The target is a NUDIX domain-containing protein from Providencia: MINYVTGFMYSPDATQVVLIKKRQPEWQKGKFNGVGGKIHQGETPEEAMRREFLEETGVMTAVSDWRCFLILTNPDKYRIYMFSTYSEQFTQVKTVEKEEVSVHHTASLPKNKIANLAWLIPLSQDQKIILDTPLTIDCR

The starting design is a minibinder of 65 residues: MTEGLLMAMKETAKYIKEVFRKAREGKATKEELAQAKFYLKILKAIAKYAKSKGFDVSDLDFSDV

Predicted starting complex, target first:
Amino acid sequence: MINYVTGFMYSPDATQVVLIKKRQPEWQKGKFNGVGGKIHQGETPEEAMRREFLEETGVMTAVSDWRCFLILTNPDKYRIYMFSTYSEQFTQVKTVEKEEVSVHHTASLPKNKIANLAWLIPLSQDQKIILDTPLTIDCR
Amino acid sequence: MTEGLLMAMKETAKYIKEVFRKAREGKATKEELAQAKFYLKILKAIAKYAKSKGFDVSDLDFSDV
């Protein structure tokens, strides 16, 4: 079983989102997704989210900035922790590694995005359905 | 549940129904069918959770599969 994080940093007014153009895995190649990656042994999901965001965008966040809103699990295969944050730091992101980092308007997401973003982004921004604990979905 | 999320779920449900319709005619790709099955699982889980929190989910029409 492999543990992953994926995170969305929004502008404070929620109209813009930081995305990254994936180079791997192959099924994501050339498509925009949230910033994320594998959780290292000994990391909390929040620590991994901070580390991945720093590595890819050059922006240092606090672990407490990241709210987990969704966990996707297949107990034999994977667990993915999905995070959101709202921060003026979205103006400071840059492409640090090989994967392109850019800011997009939430109302006009790029066509070459991971299809899941169409529901992930509205879910992450819904302030009425997910208040105090993430939603966990068993995908088996 | 906000109007934005509800609209996104309705649009996704529409996509799922179209893929299943195509599959009954033998016209859906394996990838389309797998994606639609995954999305159906996700939407059902979100709708169940929203209903448990007292939100009206009657506008979300899922065909059983």

The site centers on a target helix bearing Asn116, Trp119, Pro122 and Leu123, the following loop with Asp126, Lys128 and Ile129, and a strand that leads through Leu135 and Ile137 toward Cys139 and Arg140. The binder meets it with two helices and the loops beside them. Substitutions always refer to the binder, and any residue numbered above 65 belongs to the target. Every structure here is a computed model, and every binding outcome is a prediction rather than a measurement.

Let's talk about A45Y/A50P, the first trial. In the binder's second helix, Ala45 rests on target Ile137 and Ala50 on Ile129. The pair is predicted to hurt binding badly, so the starting design remains the incumbent, the best design so far and the base for the next trial. The variant cannot be placed reliably on the target. Proline may disrupt the helix, or tyrosine may crowd the target's strand.

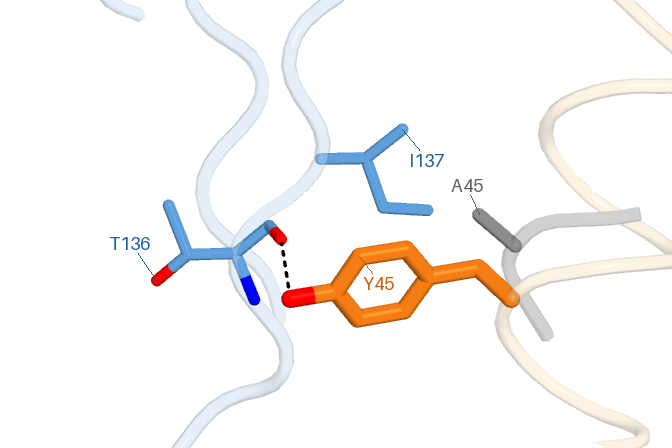
A45Y beside target Thr136 and Ile137, with the old side chain gray, the new one orange and target residues blue. Only one of the repeated predictions is pictured each time, with dashes for its possible hydrogen bonds; some don't hold up in repeat predictions, and the text doesn't count them.

M1V/T2H alters the binder's N-terminus, where Met1 grazes the target loop and Thr2 hydrogen-bonds to Asp126 through both backbone and side chain. It greatly weakens predicted binding and is dropped. Val1 still only grazes the loop, while His2 keeps the backbone bond but lacks the side-chain one. That loss may matter, though the two substitutions are not separated.

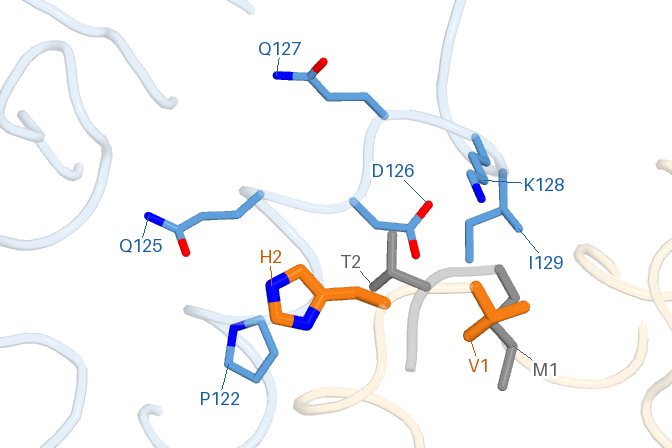
M1V/T2H near target Pro122 and the stretch from Gln125 to Ile129.

Y39S replaces a second-helix tyrosine that hydrogen-bonds to target Asn116. Flag this one as tighter than the incumbent in the model, so it is carried forward. Serine keeps the bond, and binder Thr12, Gln35 and Phe38 gain contacts with target Trp119, Trp27 and Leu72, respectively, although some contacts with the target loop fade. The shorter side chain plausibly lets the helices settle closer.

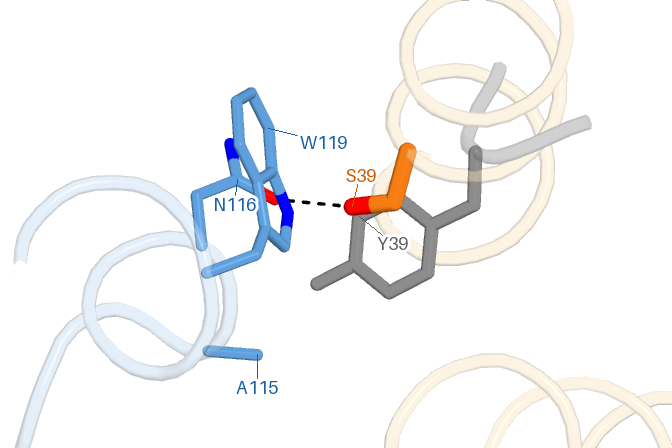
Y39S beside target Ala115, Asn116 and Trp119.

In the binder's first helix, Gly4 only brushes target Pro122. With G4R, the binder is expected to bind about as tightly, and the incumbent stays. Arginine adds a hydrogen bond to Gln125, but an exposed bond may barely repay the cost of displacing water and ordering a long side chain.

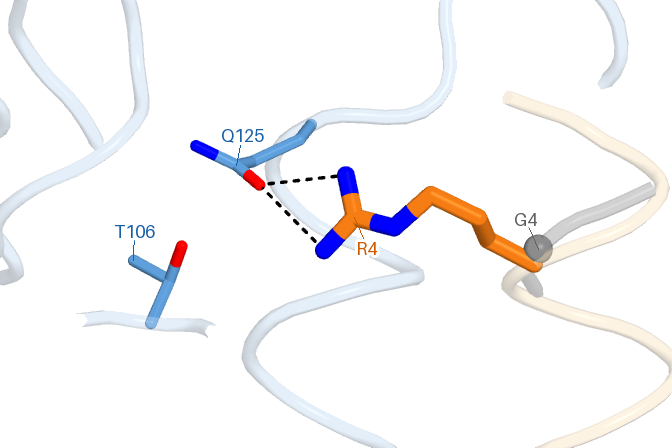
G4R with target Thr106 and Gln125.

L5A/F38I/A45P spans both helices. Binder Leu5 lies against Pro122, Leu123 and Asp126, Phe38 against Leu72 and Cys139, and Ala45 against Ile137. If these substitutions were made, binding would be expected to suffer, so they are not kept. Ala5 retains only Pro122, Ile38 shifts to target Trp27, and Pro45 touches Ile137 through Cys139, while binder Ser39 loses its bond to Asn116. Lost packing and a proline-strained helix are both plausible causes.

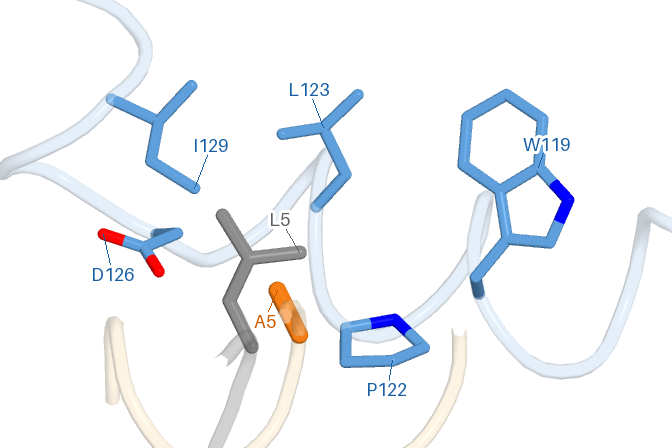
L5A among target Trp119, Pro122, Leu123, Asp126 and Ile129.

Let's turn to S39M/I42W. Binder Ser39 bonds to Asn116, and Ile42 sits against Leu72, Trp119 and Cys139. The pair severely hurts modelled binding and is discarded. Met39 trades the hydrogen bond for packing, while Trp42 reaches further, to Ile80 and Met82, and bonds to Tyr78. Binder Phe38 loses Leu72 and Cys139, suggesting that the added bulk displaces a useful neighbor.

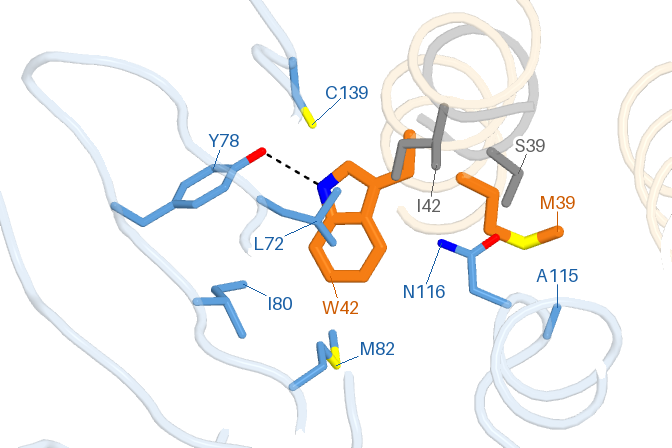
S39M/I42W among target Leu72, Tyr78, Ile80, Met82, Asn116 and Cys139.

T2A/K41W/I46V changes binder Thr2, bonded to Asp126; Lys41, bonded to the backbone of Cys139 and Arg140; and Ile46, nestled against Trp119 and Leu123. It sharply weakens predicted binding, and the incumbent stands. The model yields no dependable arrangement, so contacts cannot assign blame. Chemically, alanine lacks threonine's hydroxyl, tryptophan lacks lysine's charged tip, and valine offers less hydrophobic surface.

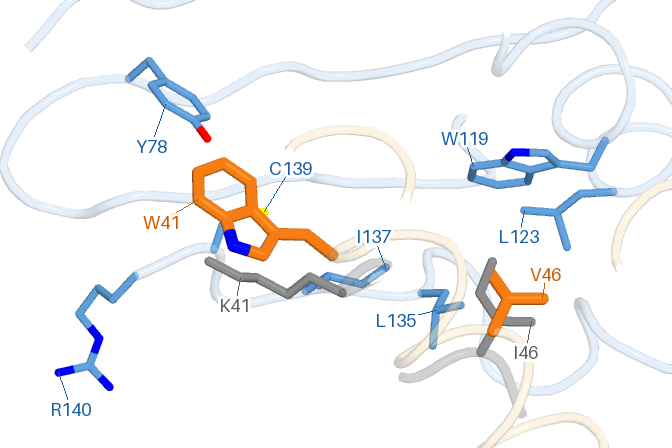
K41W/I46V with target Trp119, Leu123, Ile137, Cys139 and Arg140.

L43I swaps a binder leucine lying on target Trp119 for its isomer. Flag it as probably indistinguishable from the incumbent in predicted binding; Leu43 stays. Isoleucine touches the same ring, so either hydrophobic shape seems to serve.

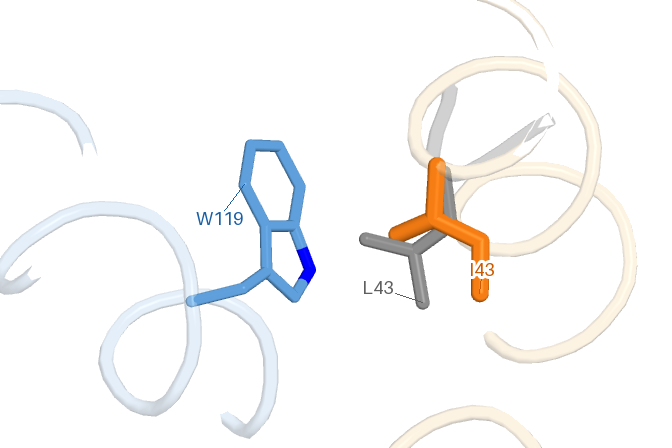
L43I against target Trp119.

The next trial is G4R/I42A/D59E. Binder Gly4 skims Pro122, Ile42 contacts Leu72, Trp119 and Cys139, and Asp59, in a loop, has no lasting target contact. With these substitutions, the binder is expected to bind more tightly, and all three enter the incumbent. Arg4 rests on Pro122 and bonds to Gln125, Ala42 keeps only Trp119, Glu59 stays off the interface, and binder Phe38 gains Asn116. Since G4R alone was neutral, relief of crowding at position 42 is the likeliest explanation, though it is not isolated.

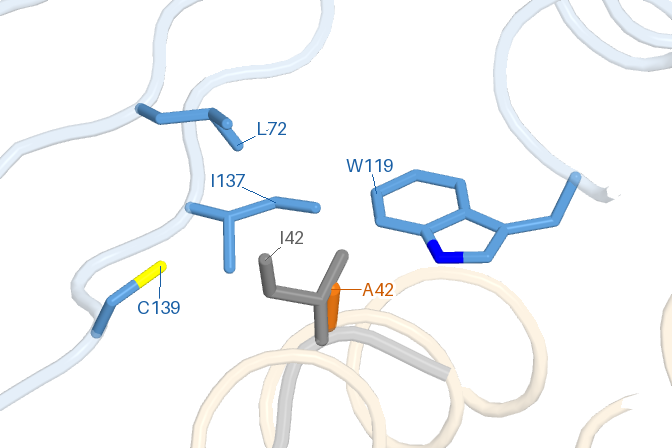
I42A among target Leu72, Trp119, Ile137 and Cys139.

Binder Thr12 and Ala42 both touch target Trp119, one from each helix. If T12I/A42V were made, predicted binding would be heavily compromised, so the incumbent is retained. Both new residues still touch Trp119, and Ile12 adds Ala118. The contacts show no obvious defect, but there may be little room for larger side chains around this ring.

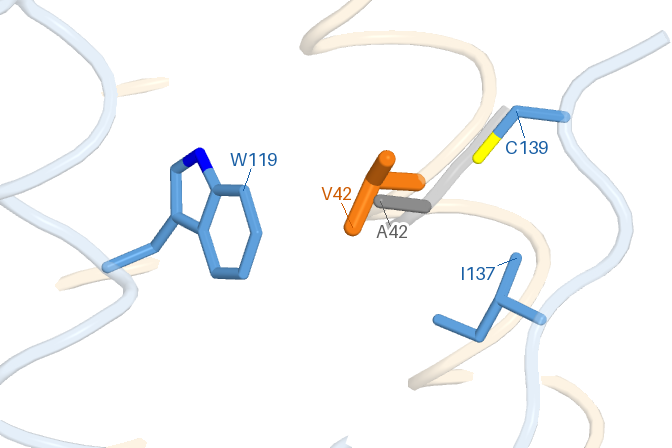
A42V near target Trp119, Ile137 and Cys139.

Let's talk about A45M, at the binder alanine facing target Ile137. It is predicted to hurt binding and is set aside. Methionine finds no new partner, while binder Arg4 loses its packing against Pro122 and Lys41 its packing against Arg140. A long side chain here may prop the helix away from the strand.

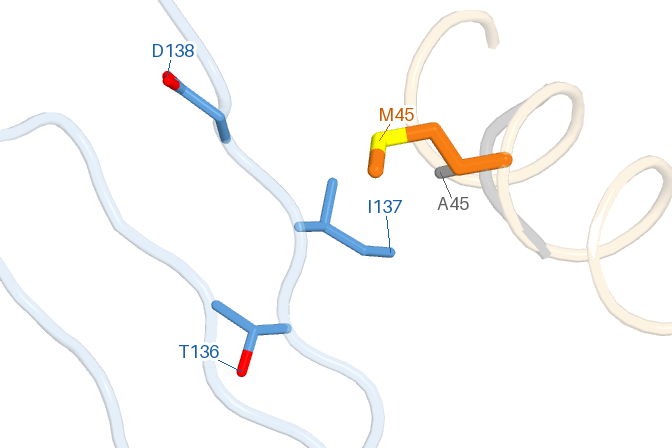
A45M beside target Thr136, Ile137 and Asp138.

T2E replaces the binder threonine that bonds to Asp126 and now also touches Lys128. It leaves predicted binding essentially unchanged, and Thr2 stays. Glu2 keeps the backbone bond and adds one to the backbone of Gln127, perhaps offsetting its negative charge beside Asp126. Threonine's side-chain bond therefore appears replaceable.

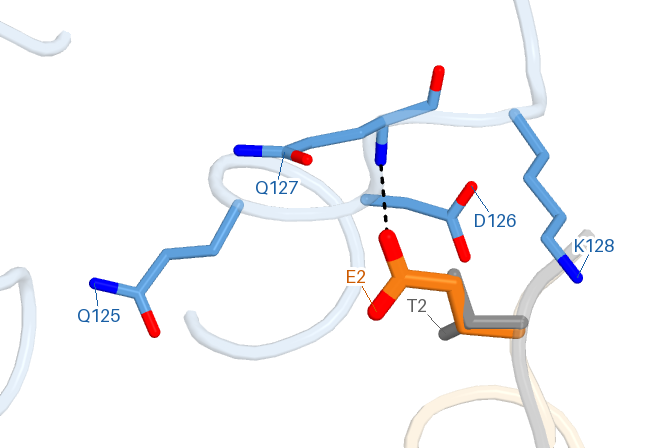
T2E beside target Gln125, Asp126, Gln127 and Lys128.

A8F/E31L changes binder Ala8, which sits on Pro122, and Glu31, which meets target Trp27. Flag the pair as far looser than the incumbent in the model; neither is kept. Both new residues retain those partners, but binder Arg4 slips off Pro122 and Thr2 shifts its packing from Asp126 to Ile129. The phenyl ring may be levering the first helix out of position.

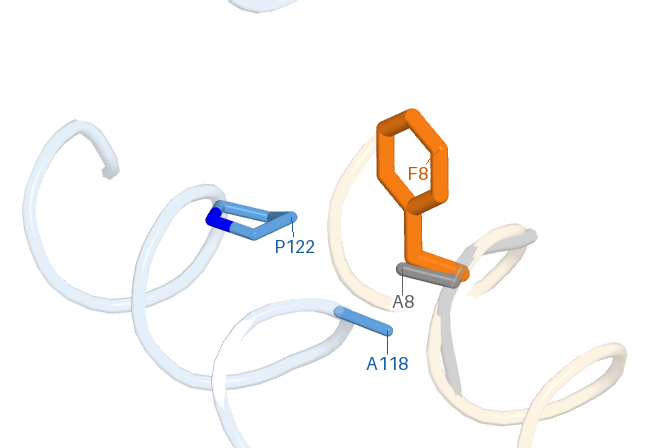
A8F beside target Ala118 and Pro122.

Binder Gln35, in the second helix, also leans on target Trp27. With Q35S, the binder is expected to bind about as tightly, and the incumbent is unchanged. Serine gives up that contact and only grazes Ala115 and Asn116, suggesting that the glutamine's packing contributes little.

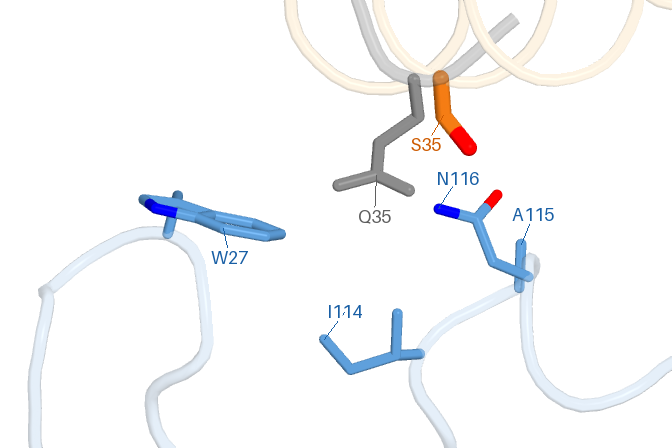
Q35S with target Trp27, Ile114, Ala115 and Asn116.

S39E/A42V revisits binder Ser39, bonded to Asn116, and Ala42, against Trp119. If it were made, binding would be expected to weaken, so it is not adopted. Glu39 bonds to Trp119 instead and Val42 adds Leu72, while binder Phe38 loses Asn116 and Glu31 loses target Trp27. This again fits a helix face with little spare room, although the new charge could contribute.

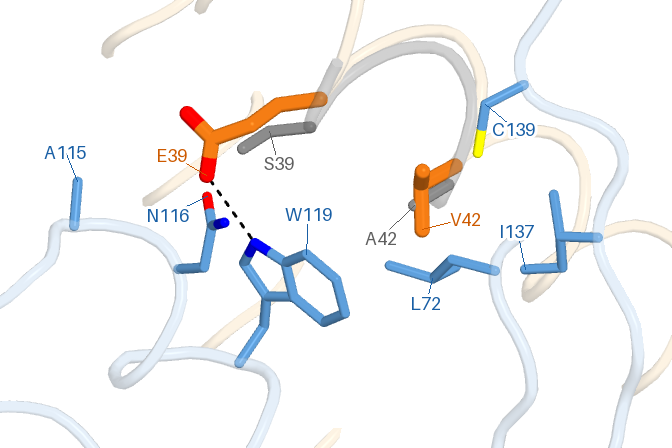
S39E/A42V among target Leu72, Ala115, Asn116, Trp119, Ile137 and Cys139.

Let's consider Y49W, where the binder's tyrosine lies against target Ile129 and Leu135. It hurts predicted binding, and Tyr49 remains. Tryptophan touches the same residues, so the contacts do not explain the loss; the larger ring may simply fit less well.

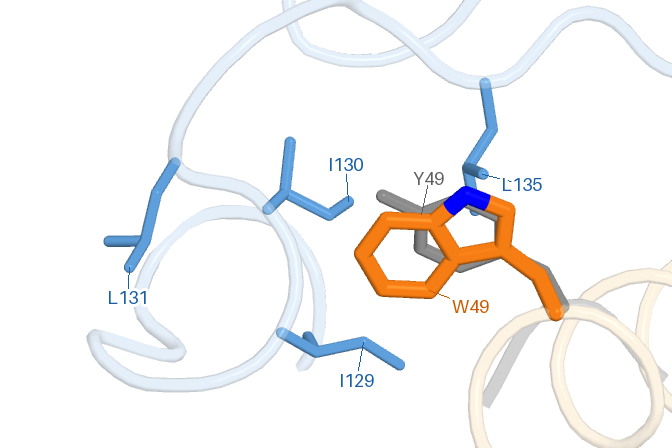
Y49W among target Ile129, Ile130, Leu131 and Leu135.

A8F/T12M/E31M replaces binder residues touching target Pro122, Trp119 and Trp27, respectively. It greatly weakens computed binding and is dropped. Those contacts persist and Met12 adds Ala118, but binder Arg4 loses both Pro122 and its bond to Gln125. Both trials containing Phe8 disturb the start of the first helix, which points to crowding there, though neither tests it alone.

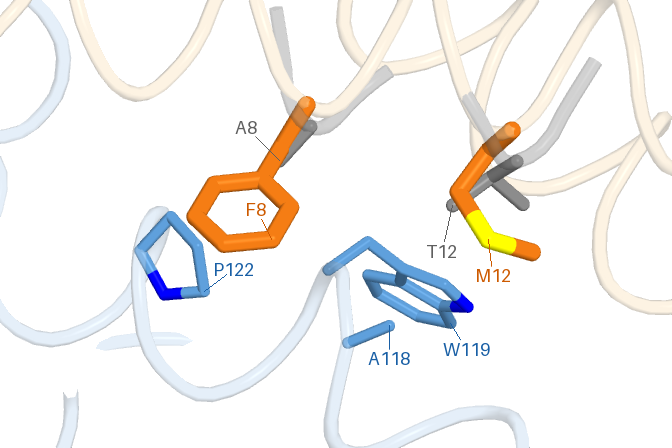
A8F/T12M beside target Ala118, Trp119 and Pro122.

A13I/A45G changes binder Ala13, which has no persistent target contact, and Ala45, which rests on Ile137. Flag the pair as predicted to bind more tightly; it becomes the incumbent. Ile13 remains off the interface, and Gly45 only skims Leu135 and Ile137. Binder Phe38 gains Tyr78, while Lys41 loses its bond to the Cys139 backbone. Glycine may allow a closer approach to the strand, or isoleucine may improve the binder's own packing.

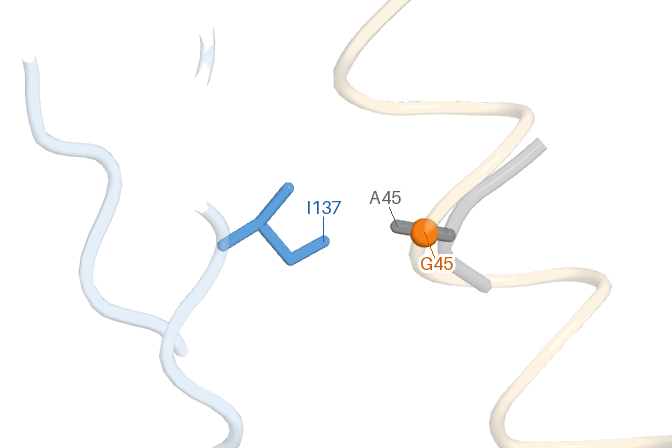
A45G beside target Ile137.

S39L replaces the binder serine that hydrogen-bonds to Asn116. With it, the binder is expected to bind less tightly, so serine stays. Leucine contacts Ala115, Asn116 and Trp119 but cannot make the bond, and binder Ile46 loses Leu123 while Tyr49 loses a bond to the Ile130 backbone. Together with the tyrosine, methionine and glutamate variants, this suggests that position 39 suits a small polar residue.

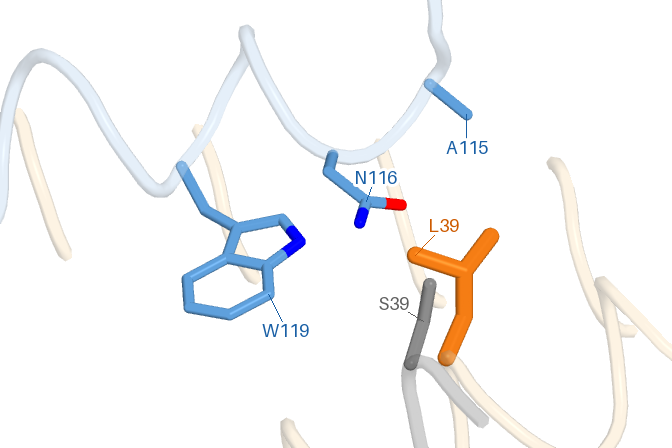
S39L beside target Ala115, Asn116 and Trp119.

The best design overall carries G4R/A13I/Y39S/I42A/A45G/D59E. Its interface is modelled with confidence, and its predicted binding is far better than that of the start. Its sequence is: MTERLLMAMKETIKYIKEVFRKAREGKATKEELAQAKFSLKALKGIAKYAKSKGFDVSELDFSDV

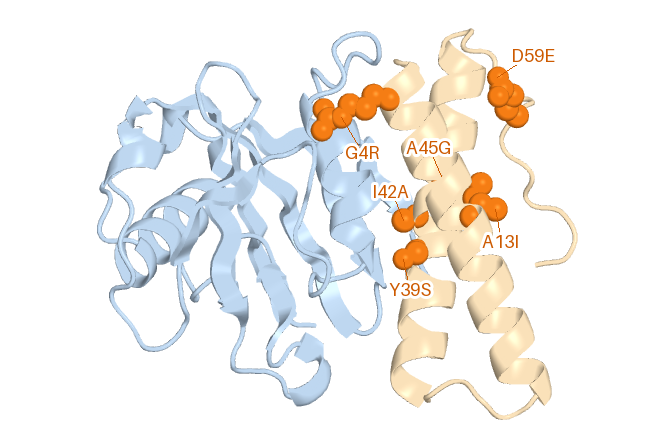
The whole final complex, with the target pale blue, the binder pale orange and side chains that differ from the start as orange spheres.

The predictions favor a binder that covers this target's hydrophobic surface without crowding it. Aliphatic side chains serve the target helix: binder Leu5 lies on Pro122 and Leu123, leucine or isoleucine at 43 on Trp119, and Ile46 spans Trp119, Leu123 and the strand's Ile137. Binder aromatics cover the flanks, with Phe38 against Leu72, Tyr78 and Cys139, Tyr49 against Ile129, Leu131 and Leu135, and Phe55 against Lys128 and Ile129. Hydrogen bonds run from binder position 2 to Asp126, from Ser39 to Asn116 and from Lys41 to the Arg140 backbone, while positions 4 and 35 appear more forgiving.

Between these contacts, the predictions favor small residues: serine at 39, alanine at 42, glycine or alanine at 45, and probably alanine at 8 and threonine at 12. The evidence is clearest at 39 and 45, where single substitutions were compared. The predictions argue against added bulk at these positions, tryptophan at 49 and, less directly, proline in the second helix. On this surface, a larger side chain often touches more of the target while the design as a whole is predicted to bind less well.